Interviewer: The target is RNA polymerase subunit sigma-24 from Polaribacter, or possibly one domain of it: MQQQADSNNFYKELMYKIKSADEAAFAVLYDRLWHRMYTLAFSLLKNKDLSKDLVQEVFVDFWVRRLEIENSNIEAYLIKATRFRVYKELRDDKFKKINIDFIDSLKAPHTNGVLEELQLKETETLIEKAINNLPKKRKQVFTLSRFTLLNNLEISQKLGISKRTVETQISLAIRSIKSEINY

The starting binder is a nanobody, numbered sequentially along its chain: QVQLVESGGGVVQPGRSLRLSCAASGSISDFHAIGWYRQAPGKQRELVASIYPRINLKNYADSVKGRFTISRDNSKNTMYLQMNSLKPEDTAVYYCYAKEFRIDGSGDGEWYDYWGQGTQVTVSS

Here is the predicted structure of the unmutated complex.
């Protein structure tokens, strides 16, 4: 509790300064998170140069769009952005469309190579099918949440619904998907 | 393994200029951060100026803003610190530094810091 609250205050203070174009504060954020974002990208891409370029793009985009970002948890925002960009770099469109965070939330660490790969592919297919089975409005909200960097307020504005409704639709979507894949 | 070699230090009168150089044995474009620190007698080592090459971000200590300019020449793997309007309080040993993050074969990563040997800058009347 205390350690998490102190971390949240640190990033909130940085974001305040960053929105005021404080380049020193941006450098602090870059130093703090770069290695985690790079390690994440590398773990998925297995390509050092591509991973470095991807992380660079995430930070530059964040800096450029800093005034448009309302997410109070910029650490989570940047980690999510990294995963999203990694997914877009992969050649399989189905894999790129599947929410990487959701797959990771299954937390099924397997050490058996071929069987684990087959089970992961089957799970990805089941998740894609479950997403396609969502009611039209829920699927639209969930898809925007998982396949774009729009926050809930931006999604609410784009779709003309309340932010609370966006949050509810996302929660219901996740629940439905977990139920359909017998999670 | 990265080696950093400084040059250009010396003794100058207040108000004069010096240009420090730092030659790197590797590509400076690949570092997470490169720059200059200084340490005056009896004080802690402090950041003077830095470049984050991949995002082209330059950062300066408040005490040197407007007087010092950091730059680089990627073709020579060299960075520079142009120090104008030098003051006695700029007297220090100036260290070139570079920082990178490497992932080993196990997927674990570590930060690597590289330091030059330092070059003395003395500003005295």
């Amino acid at each position: 509790m205390q350690q998490q609250a102190d971390s949240n205050n640190f990033y909130k203070e940085l974001m305040y300064k960053i929105k005021s174009a404080d380049e020193a504060a941006f450098a602090v954020l870059y130093d703090r998170l770069w290695h985690r974002m790079y390690t994440l990208a590398f773990s998925l891409l297995k390509n050092k140069d591509l991973s470095k370029d991807l992380v660079q793009e995430v930070f530059v985009d964040f800096w450029v769009r800093r005034l448009e970002i309302e997410n109070s948890n910029i650490e989570a925002y940047l980690i999510k952005a990294t995963r999203f960009r990694v997914y877009k770099e992969l050649r399989d469109d189905k894999f790129k469309k599947i929410n990487i965070d959701f797959i990771d939330s299954l937390k099924a660490p397997h050490t058996n190579g071929v069987l684990e790969e087959l089970q992961l592919k089957e799970t990805e297919t089941l998740i894609e099918k479950a997403i396609n089975n969502l009611p039209k409005k829920r699927k639209q909200v969930f898809t925007l949440s998982r396949f774009t960097l729009l926050n809930n307020l931006e999604i609410s504005q784009k779709l003309g619904i309340s932010k609370r409704t966006v949050e509810t639709q996302i929660s219901l979507a996740i629940r439905s998907i977990k139920s359909e894949i017998n999670y | 393994q990265v080696q950093l070699v400084e040059s250009g230090g010396g003794v100058v009168q207040p108000g004069r200029s010096l240009r420090l150089s730092c030659a790197a044995s590797g590509s400076i474009s690949d570092f997470h951060a490169i720059g200059w620190y200084r340490q005056a007698p009896g004080k802690q080592r402090e950041l003077v100026a830095s470049i984050y090459p991949r995002i082209n971000l330059k950062n300066y200590a408040d005490s040197v803003k407007g007087r010092f300019t950091i730059s680089r020449d990627n073709s020579k793997n060299t960075m520079y610190l142009q120090m104008n309007s030098l003051k006695p309080e700029d007297t220090a040993v100036y260290y070139c530094y570079a920082k990178e993050f490497r992932i080993d074969g196990s997927g674990d990563g570590e930060w690597y810091d590289y330091w030059g040997q330092g070059t003395q800058v003395t500003v005295s009347s």

Designer: All structures and binding effects here are model predictions, and experiments might show something different.

Interviewer: What happens with Leu57 to Phe, in the binder's CDR2?

Designer: It gives a predicted gain and becomes the incumbent. Leucine lies against the target's Glu23, Phe26 and Ala27; phenylalanine gives up Ala27 and reaches Trp63, plausibly a good aromatic partner. In CDR3, the backbones of Asp104 and Gly105 also gain hydrogen bonds to the target's Lys48, so the benefit may not be purely local.

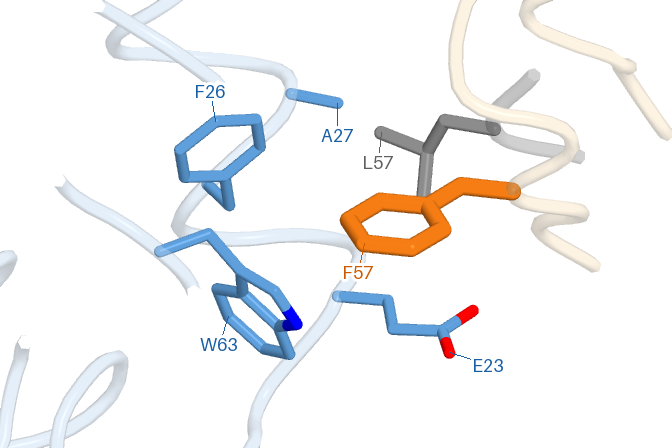
Leu57 to Phe beside Glu23, Phe26, Ala27 and Trp63, with the old side chain gray, the new one orange and target residues blue. These views use one predicted model apiece and draw its polar contacts as dashes; only those that persist from model to model count as bonds in the text.

Interviewer: And Tyr52 to Trp in CDR2, with Phe101 to Leu in CDR3?

Designer: Predicted binding is greatly reduced, and no reliable pose emerges. Tyr52 normally rests on the target's Ala27, Tyr30 and Asp31, hydrogen bonding to the aspartate, while Phe101 meets the target's Trp34, His35 and Tyr38. Losing either the hydroxyl at 52 or the ring at 101 could be responsible.

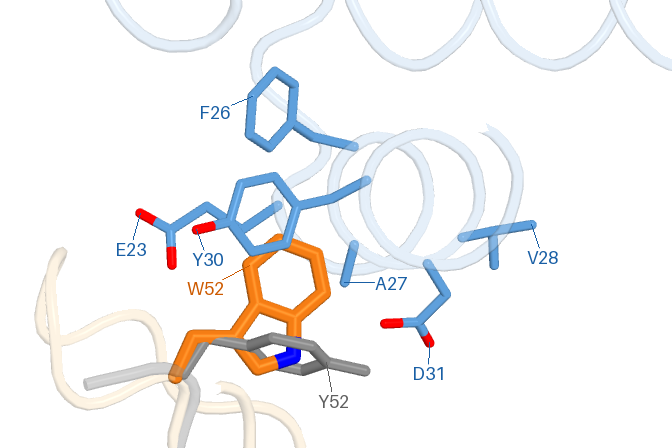
Tyr52 to Trp, overlaid on the earlier pose, near the target's Phe26, Ala27, Tyr30 and Asp31.

Interviewer: How about the binder's Phe57 to Trp with Asp104 to Glu?

Designer: A large predicted loss, with no dependable placement. Tryptophan may be too bulky where phenylalanine meets the target's Glu23, Phe26 and Trp63. Glutamate might also disturb the backbone bond from position 104 to the target's Lys48. This variant cannot separate the two.

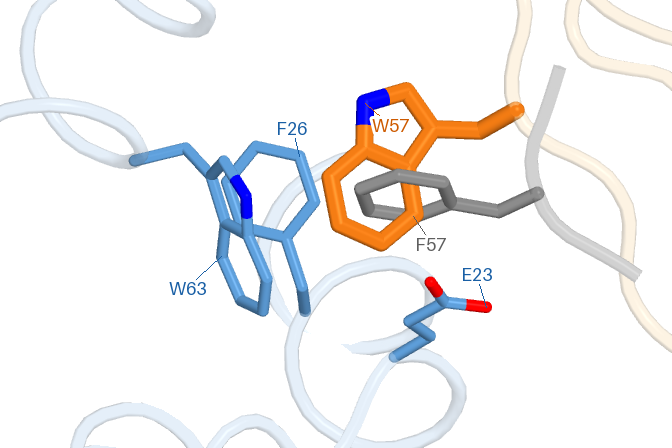
Phe57 to Trp with the target's Glu23, Phe26 and Trp63.

Interviewer: What about Tyr52 to Arg and Ile55 to Phe, both in CDR2?

Designer: Predicted binding is reduced. Arginine stays against the target's Ala27 and Tyr30 and forms a salt bridge with Asp31. Phenylalanine keeps isoleucine's partners, the target's Phe26 and Tyr30, and adds Gln56, Phe59 and Val60. That looks attractive, but the binder's Asn59 leaves the target's Ala24, and its Gly105 releases Lys48. The local additions apparently don't make up for what is lost.

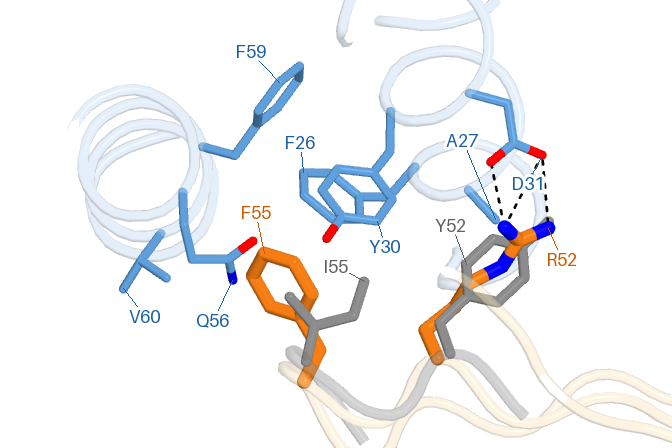
Ile55 to Phe and Tyr52 to Arg among the target's Phe26, Tyr30, Asp31, Phe59 and Val60.

Interviewer: Suppose CDR3 takes Ser106 to Tyr.

Designer: The predicted loss is large. Serine only grazes the target's Phe42, and with tyrosine the complex has no trustworthy pose. A bulky ring may not fit this glycine-rich stretch of loop, even with an aromatic neighbor available.

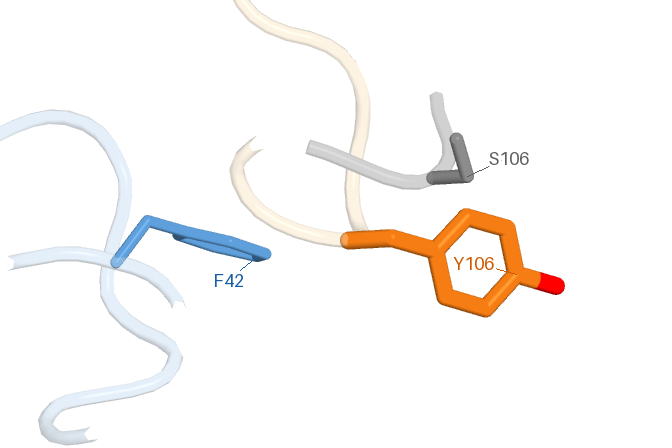
Ser106 to Tyr, superimposed on the earlier pose, beside the target's Phe42.

Interviewer: And Phe101 to Met with Gly105 to Asp, in the same loop?

Designer: Together they reduce predicted binding. Methionine keeps the target's Trp34 and His35 but loses Tyr38. Aspartate replaces glycine's backbone bond to the target's Lys48 with a salt bridge. Meanwhile the binder's Gly107 and Gly109 lose their backbone bonds to Tyr38 and His35, respectively, suggesting that one or both substitutions unseat the loop.

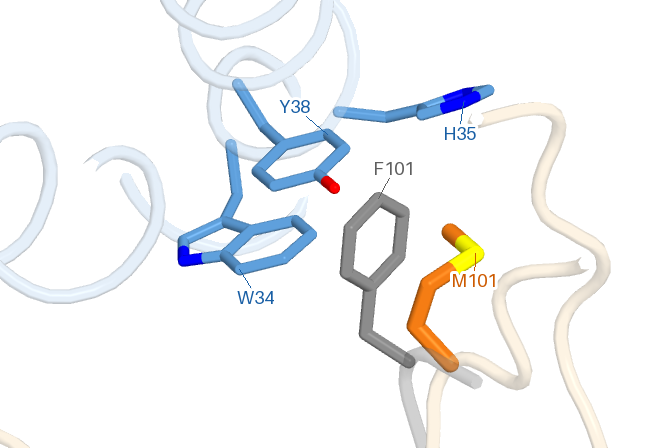
Phe101 to Met against the target's Trp34, His35 and Tyr38.

Interviewer: What if the binder's Tyr52 to Arg is paired with Asp104 to Leu?

Designer: Predicted binding falls sharply, leaving no credible arrangement to inspect. The pair removes the tyrosine that bonds to the target's Asp31 and puts a hydrophobic side chain near its charged Lys48. Either could be costly.

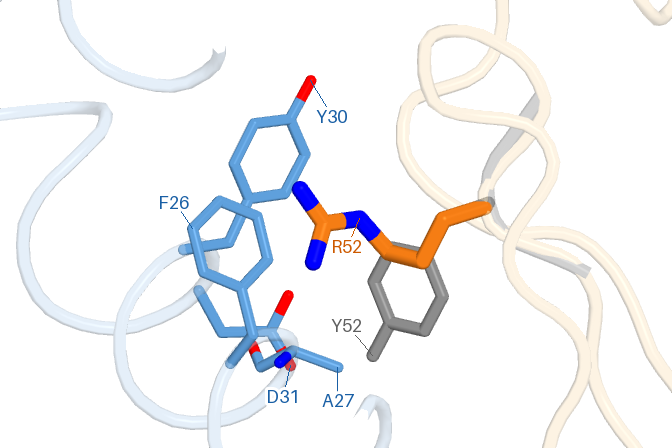
Tyr52 to Arg, placed on the earlier pose, with the target's Phe26, Ala27, Tyr30 and Asp31.

Interviewer: How does Gly109 to Asp fare in CDR3?

Designer: It brings a predicted loss. Glycine's backbone bonds to the target's His35, whereas aspartate forms a salt bridge with Lys48. The binder's Asp104 and Gly105 lose their backbone bonds to that lysine, and Gly107 loses its bond to the target's Tyr38. The new charge pair seems to come at the expense of the loop's fit.

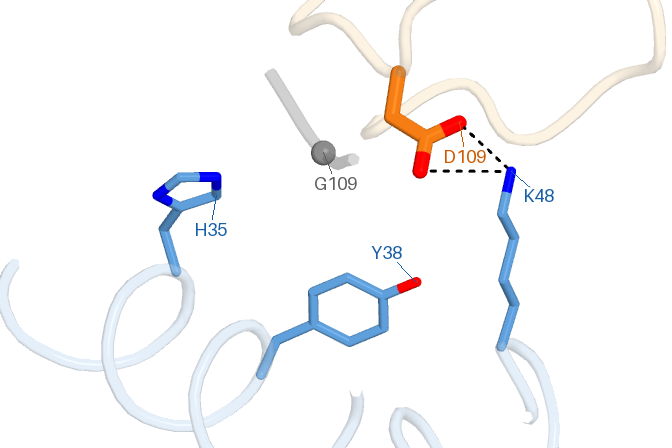
Gly109 to Asp with the target's His35, Tyr38 and Lys48.

Interviewer: And the binder's Phe101 to Trp with Asp104 to Gly?

Designer: Predicted binding is reduced. Tryptophan keeps phenylalanine's partners, the target's Trp34, His35 and Tyr38. Glycine makes no lasting contact, though, and the binder's Gly105 also lets go of the target's Lys48. I suspect that loosened stretch, but the larger ring could contribute.

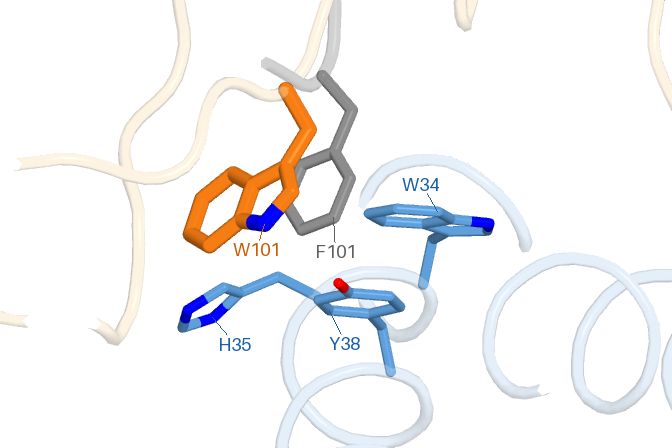
Phe101 to Trp beside the target's Trp34, His35 and Tyr38.

Interviewer: What does Ser106 to Gly do in CDR3?

Designer: It produces a predicted loss. The faint touch on the target's Phe42 disappears, as do the backbone bonds from the binder's Gly105 to Lys48 and Gly109 to His35. Since tyrosine also fares poorly here, serine may help shape the loop, being small yet less flexible than glycine.

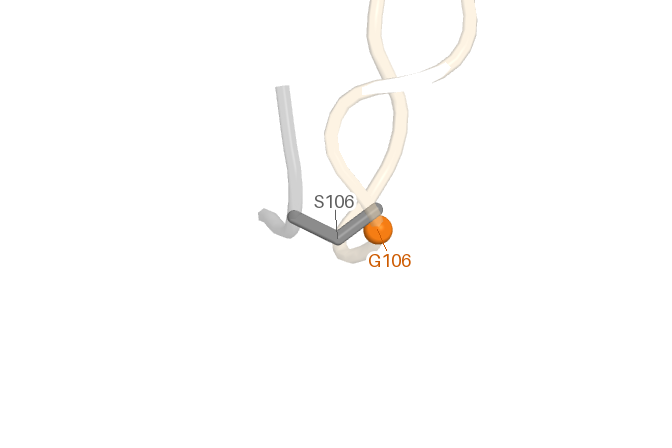
Ser106 to Gly, with the old binder laid onto the new pose and no target residue close enough to draw.

Interviewer: Consider the binder's Tyr52 to Arg with Gly107 to Pro.

Designer: That is a large predicted loss, without a convincing pose. Gly107 normally makes a backbone bond to the target's Tyr38, and proline restricts the backbone and lacks an amide hydrogen. But the tyrosine facing the target's Asp31 is gone too, so I can't single out proline.

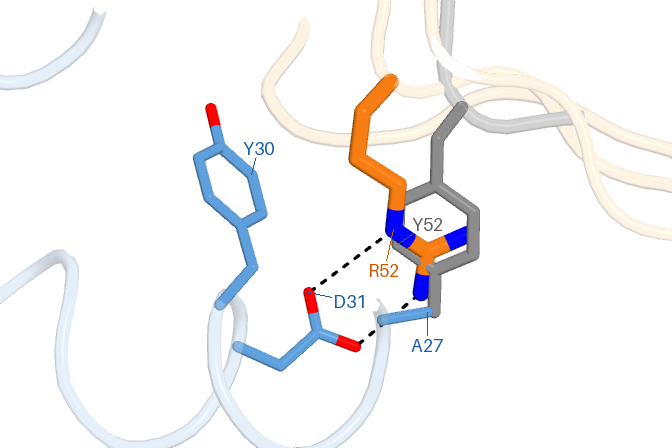
Tyr52 to Arg near the target's Ala27, Tyr30 and Asp31.

Interviewer: What about Gly105 to Glu and Gly109 to Thr in CDR3?

Designer: Predicted binding is greatly reduced. Threonine still hydrogen bonds to the target's His35 and now packs against it, but glutamate finds no steady partner in place of Lys48. Backbone bonds from the binder's Asp104 to Lys48 and Gly107 to Tyr38 also vanish. The loop's shape probably depends on one or both glycines.

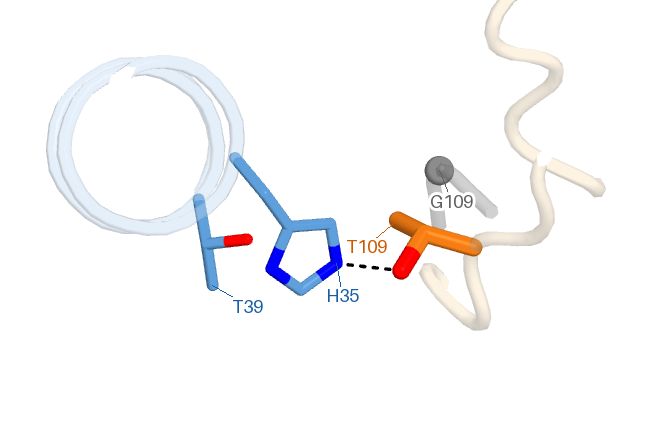
Gly109 to Thr beside the target's His35 and Thr39.

Interviewer: And in CDR2, Arg54 to Gln with Ile55 to Arg?

Designer: The pair causes a large predicted loss, and the binder's position becomes uncertain. Arg54 normally touches and hydrogen bonds to the target's Gln56, while Ile55 sits on its Phe26 and Tyr30. Placing a charge in that hydrophobic patch is a plausible cause, although it isn't isolated.

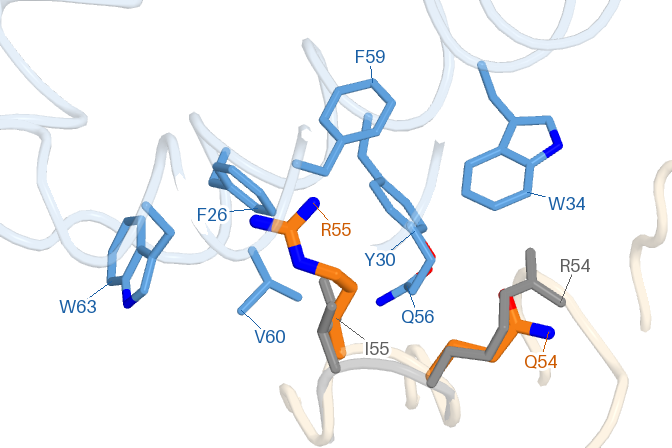
Ile55 to Arg and Arg54 to Gln, overlaid on the earlier pose, near the target's Phe26, Tyr30, Gln56 and Val60.

Interviewer: What does the binder's Phe57 to Trp do alone?

Designer: Predicted binding drops steeply, again without a reliable pose. This substitution is therefore enough to account for the earlier loss alongside Asp104 to Glu. The site by the target's Glu23, Phe26 and Trp63 seems to accept leucine or phenylalanine but not a fused double ring.

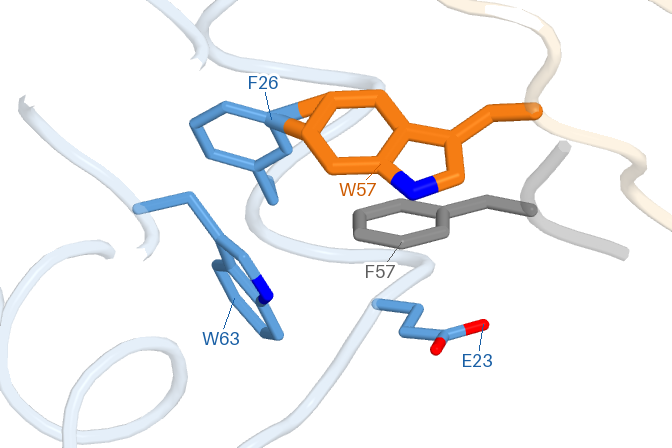
Phe57 to Trp on its own, beside the target's Glu23, Phe26 and Trp63.

Interviewer: How about Asp104 to Lys in CDR3?

Designer: A predicted loss. Position 104 gives up its backbone bond to the target's Lys48, and the neighboring Ile103 leaves Lys48 and Lys52 for the target's Phe42. Repulsion between lysines could explain it, though glycine also loses that bond, so aspartate may help set the backbone's shape.

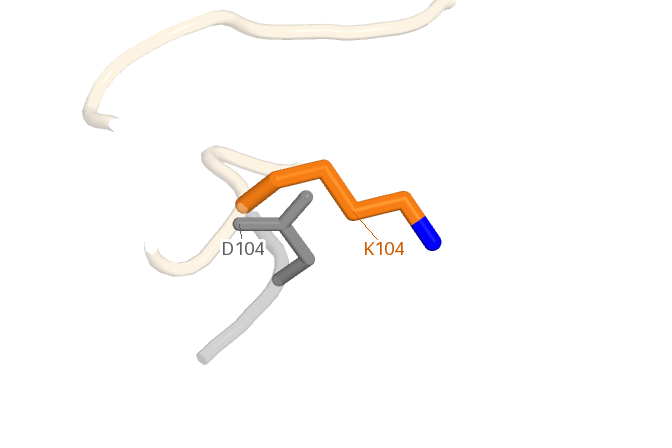
Asp104 to Lys, with the old binder superimposed on the new pose and no target residue near enough to show.

Interviewer: And Phe57 to Leu in CDR2, with Trp111 to Phe in CDR3?

Designer: Predicted binding is improved, and this variant becomes the incumbent. Leucine trades the target's Trp63 for Ala27 again. Position 111 keeps the target's Trp34 but loses His35. With position 57 restored, Trp111 to Phe is the only difference from the start, so it earns the credit for the gain over that design. The smaller ring may fit more comfortably, though the contacts don't establish why.

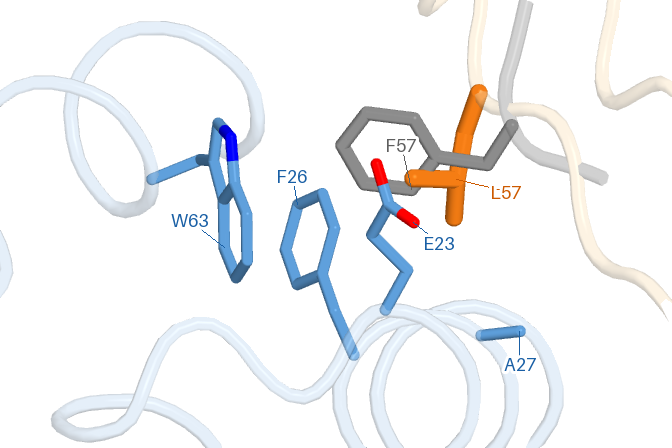
Phe57 to Leu with the target's Glu23, Phe26, Ala27 and Trp63.

Interviewer: On that incumbent, what does the binder's Tyr52 to Arg do by itself?

Designer: It gives a large predicted loss and no dependable pose. Tyrosine lays a ring against the target's Ala27 and Tyr30 while bonding to Asp31, and a flexible cation apparently cannot replace that combination. Every variant with arginine here loses ground, even the one that forms a salt bridge.

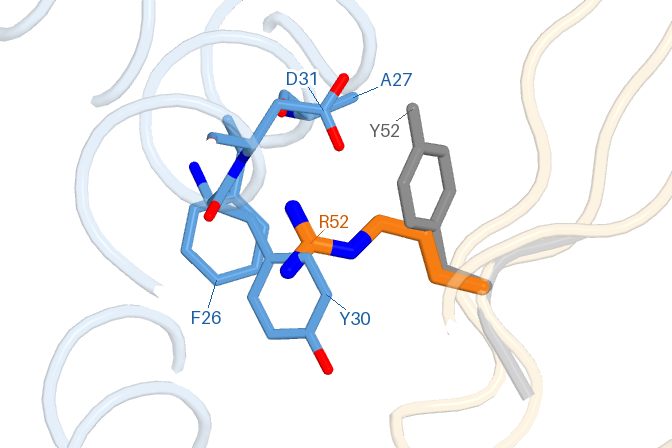
Tyr52 to Arg, laid onto the earlier pose, beside the target's Phe26, Ala27, Tyr30 and Asp31.

Interviewer: What about Phe31 to Leu in CDR1, with Arg54 to Gly in CDR2?

Designer: They give a predicted gain, and both are carried forward. Neither residue at binder position 31 steadily touches the target. Arg54 has a salt bridge to the target's Asp53 and hydrogen bonds to Gln56, but also lies close to the like-charged Lys52. Glycine merely brushes Gln56, which the binder's Ile55 now packs against. Relieving repulsion or freeing the backbone may outweigh the lost bonds, but neither substitution is isolated.

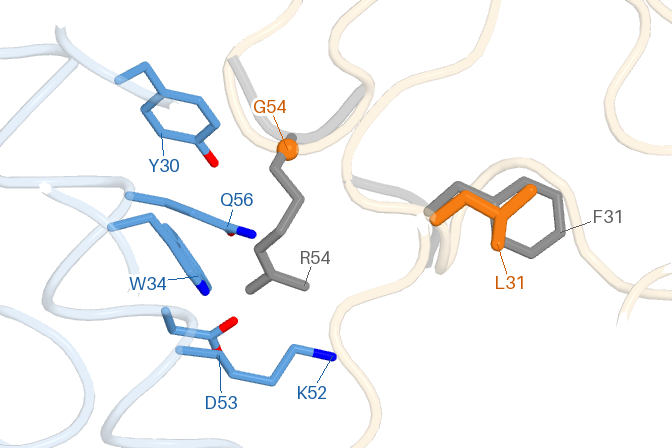
Arg54 to Gly and Phe31 to Leu, with the target's Tyr30, Trp34, Lys52, Asp53 and Gln56.

Interviewer: Which design is best overall?

Designer: That one, carrying Phe31 to Leu, Arg54 to Gly and Trp111 to Phe. Its interface is modelled with confidence, and its predicted binding is greatly improved over the start.

Its sequence is: QVQLVESGGGVVQPGRSLRLSCAASGSISDLHAIGWYRQAPGKQRELVASIYPGINLKNYADSVKGRFTISRDNSKNTMYLQMNSLKPEDTAVYYCYAKEFRIDGSGDGEFYDYWGQGTQVTVSS

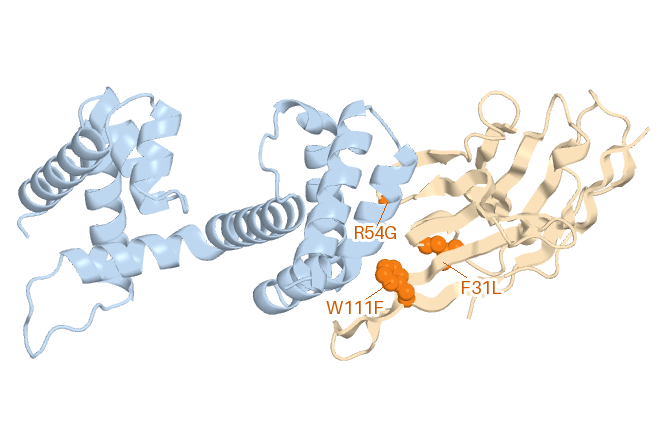
The final complex, with the target pale blue, the binder pale orange and side chains that differ from the start as orange spheres.

Interviewer: What does this target want from a binder?

Designer: The predictions favor hydrophobic packing on its helices, supported by hydrogen bonds. The binder's Tyr52 and His32 supply rings against the target's Tyr30 and bonds to its Asp31. Binder positions 55 and 57 suit moderately sized hydrophobic side chains around the target's Phe26: isoleucine at 55, and leucine or phenylalanine at 57. Glycine serves at 54, at least alongside Leu31.

In CDR3, the predictions favor phenylalanine at 101 and 111 against the target's Trp34, with Ile103 spanning its Tyr38, Lys48 and Lys52. Asp104, Ser106 and the glycines at 105, 107 and 109 seem to preserve a loop whose backbone bonds to the target's Lys48, Tyr38 and His35.

They disfavor arginine at binder position 52, tryptophan at 57, lysine at 104, tyrosine or glycine at 106, and salt bridges gained at the cost of that loop's backbone bonds.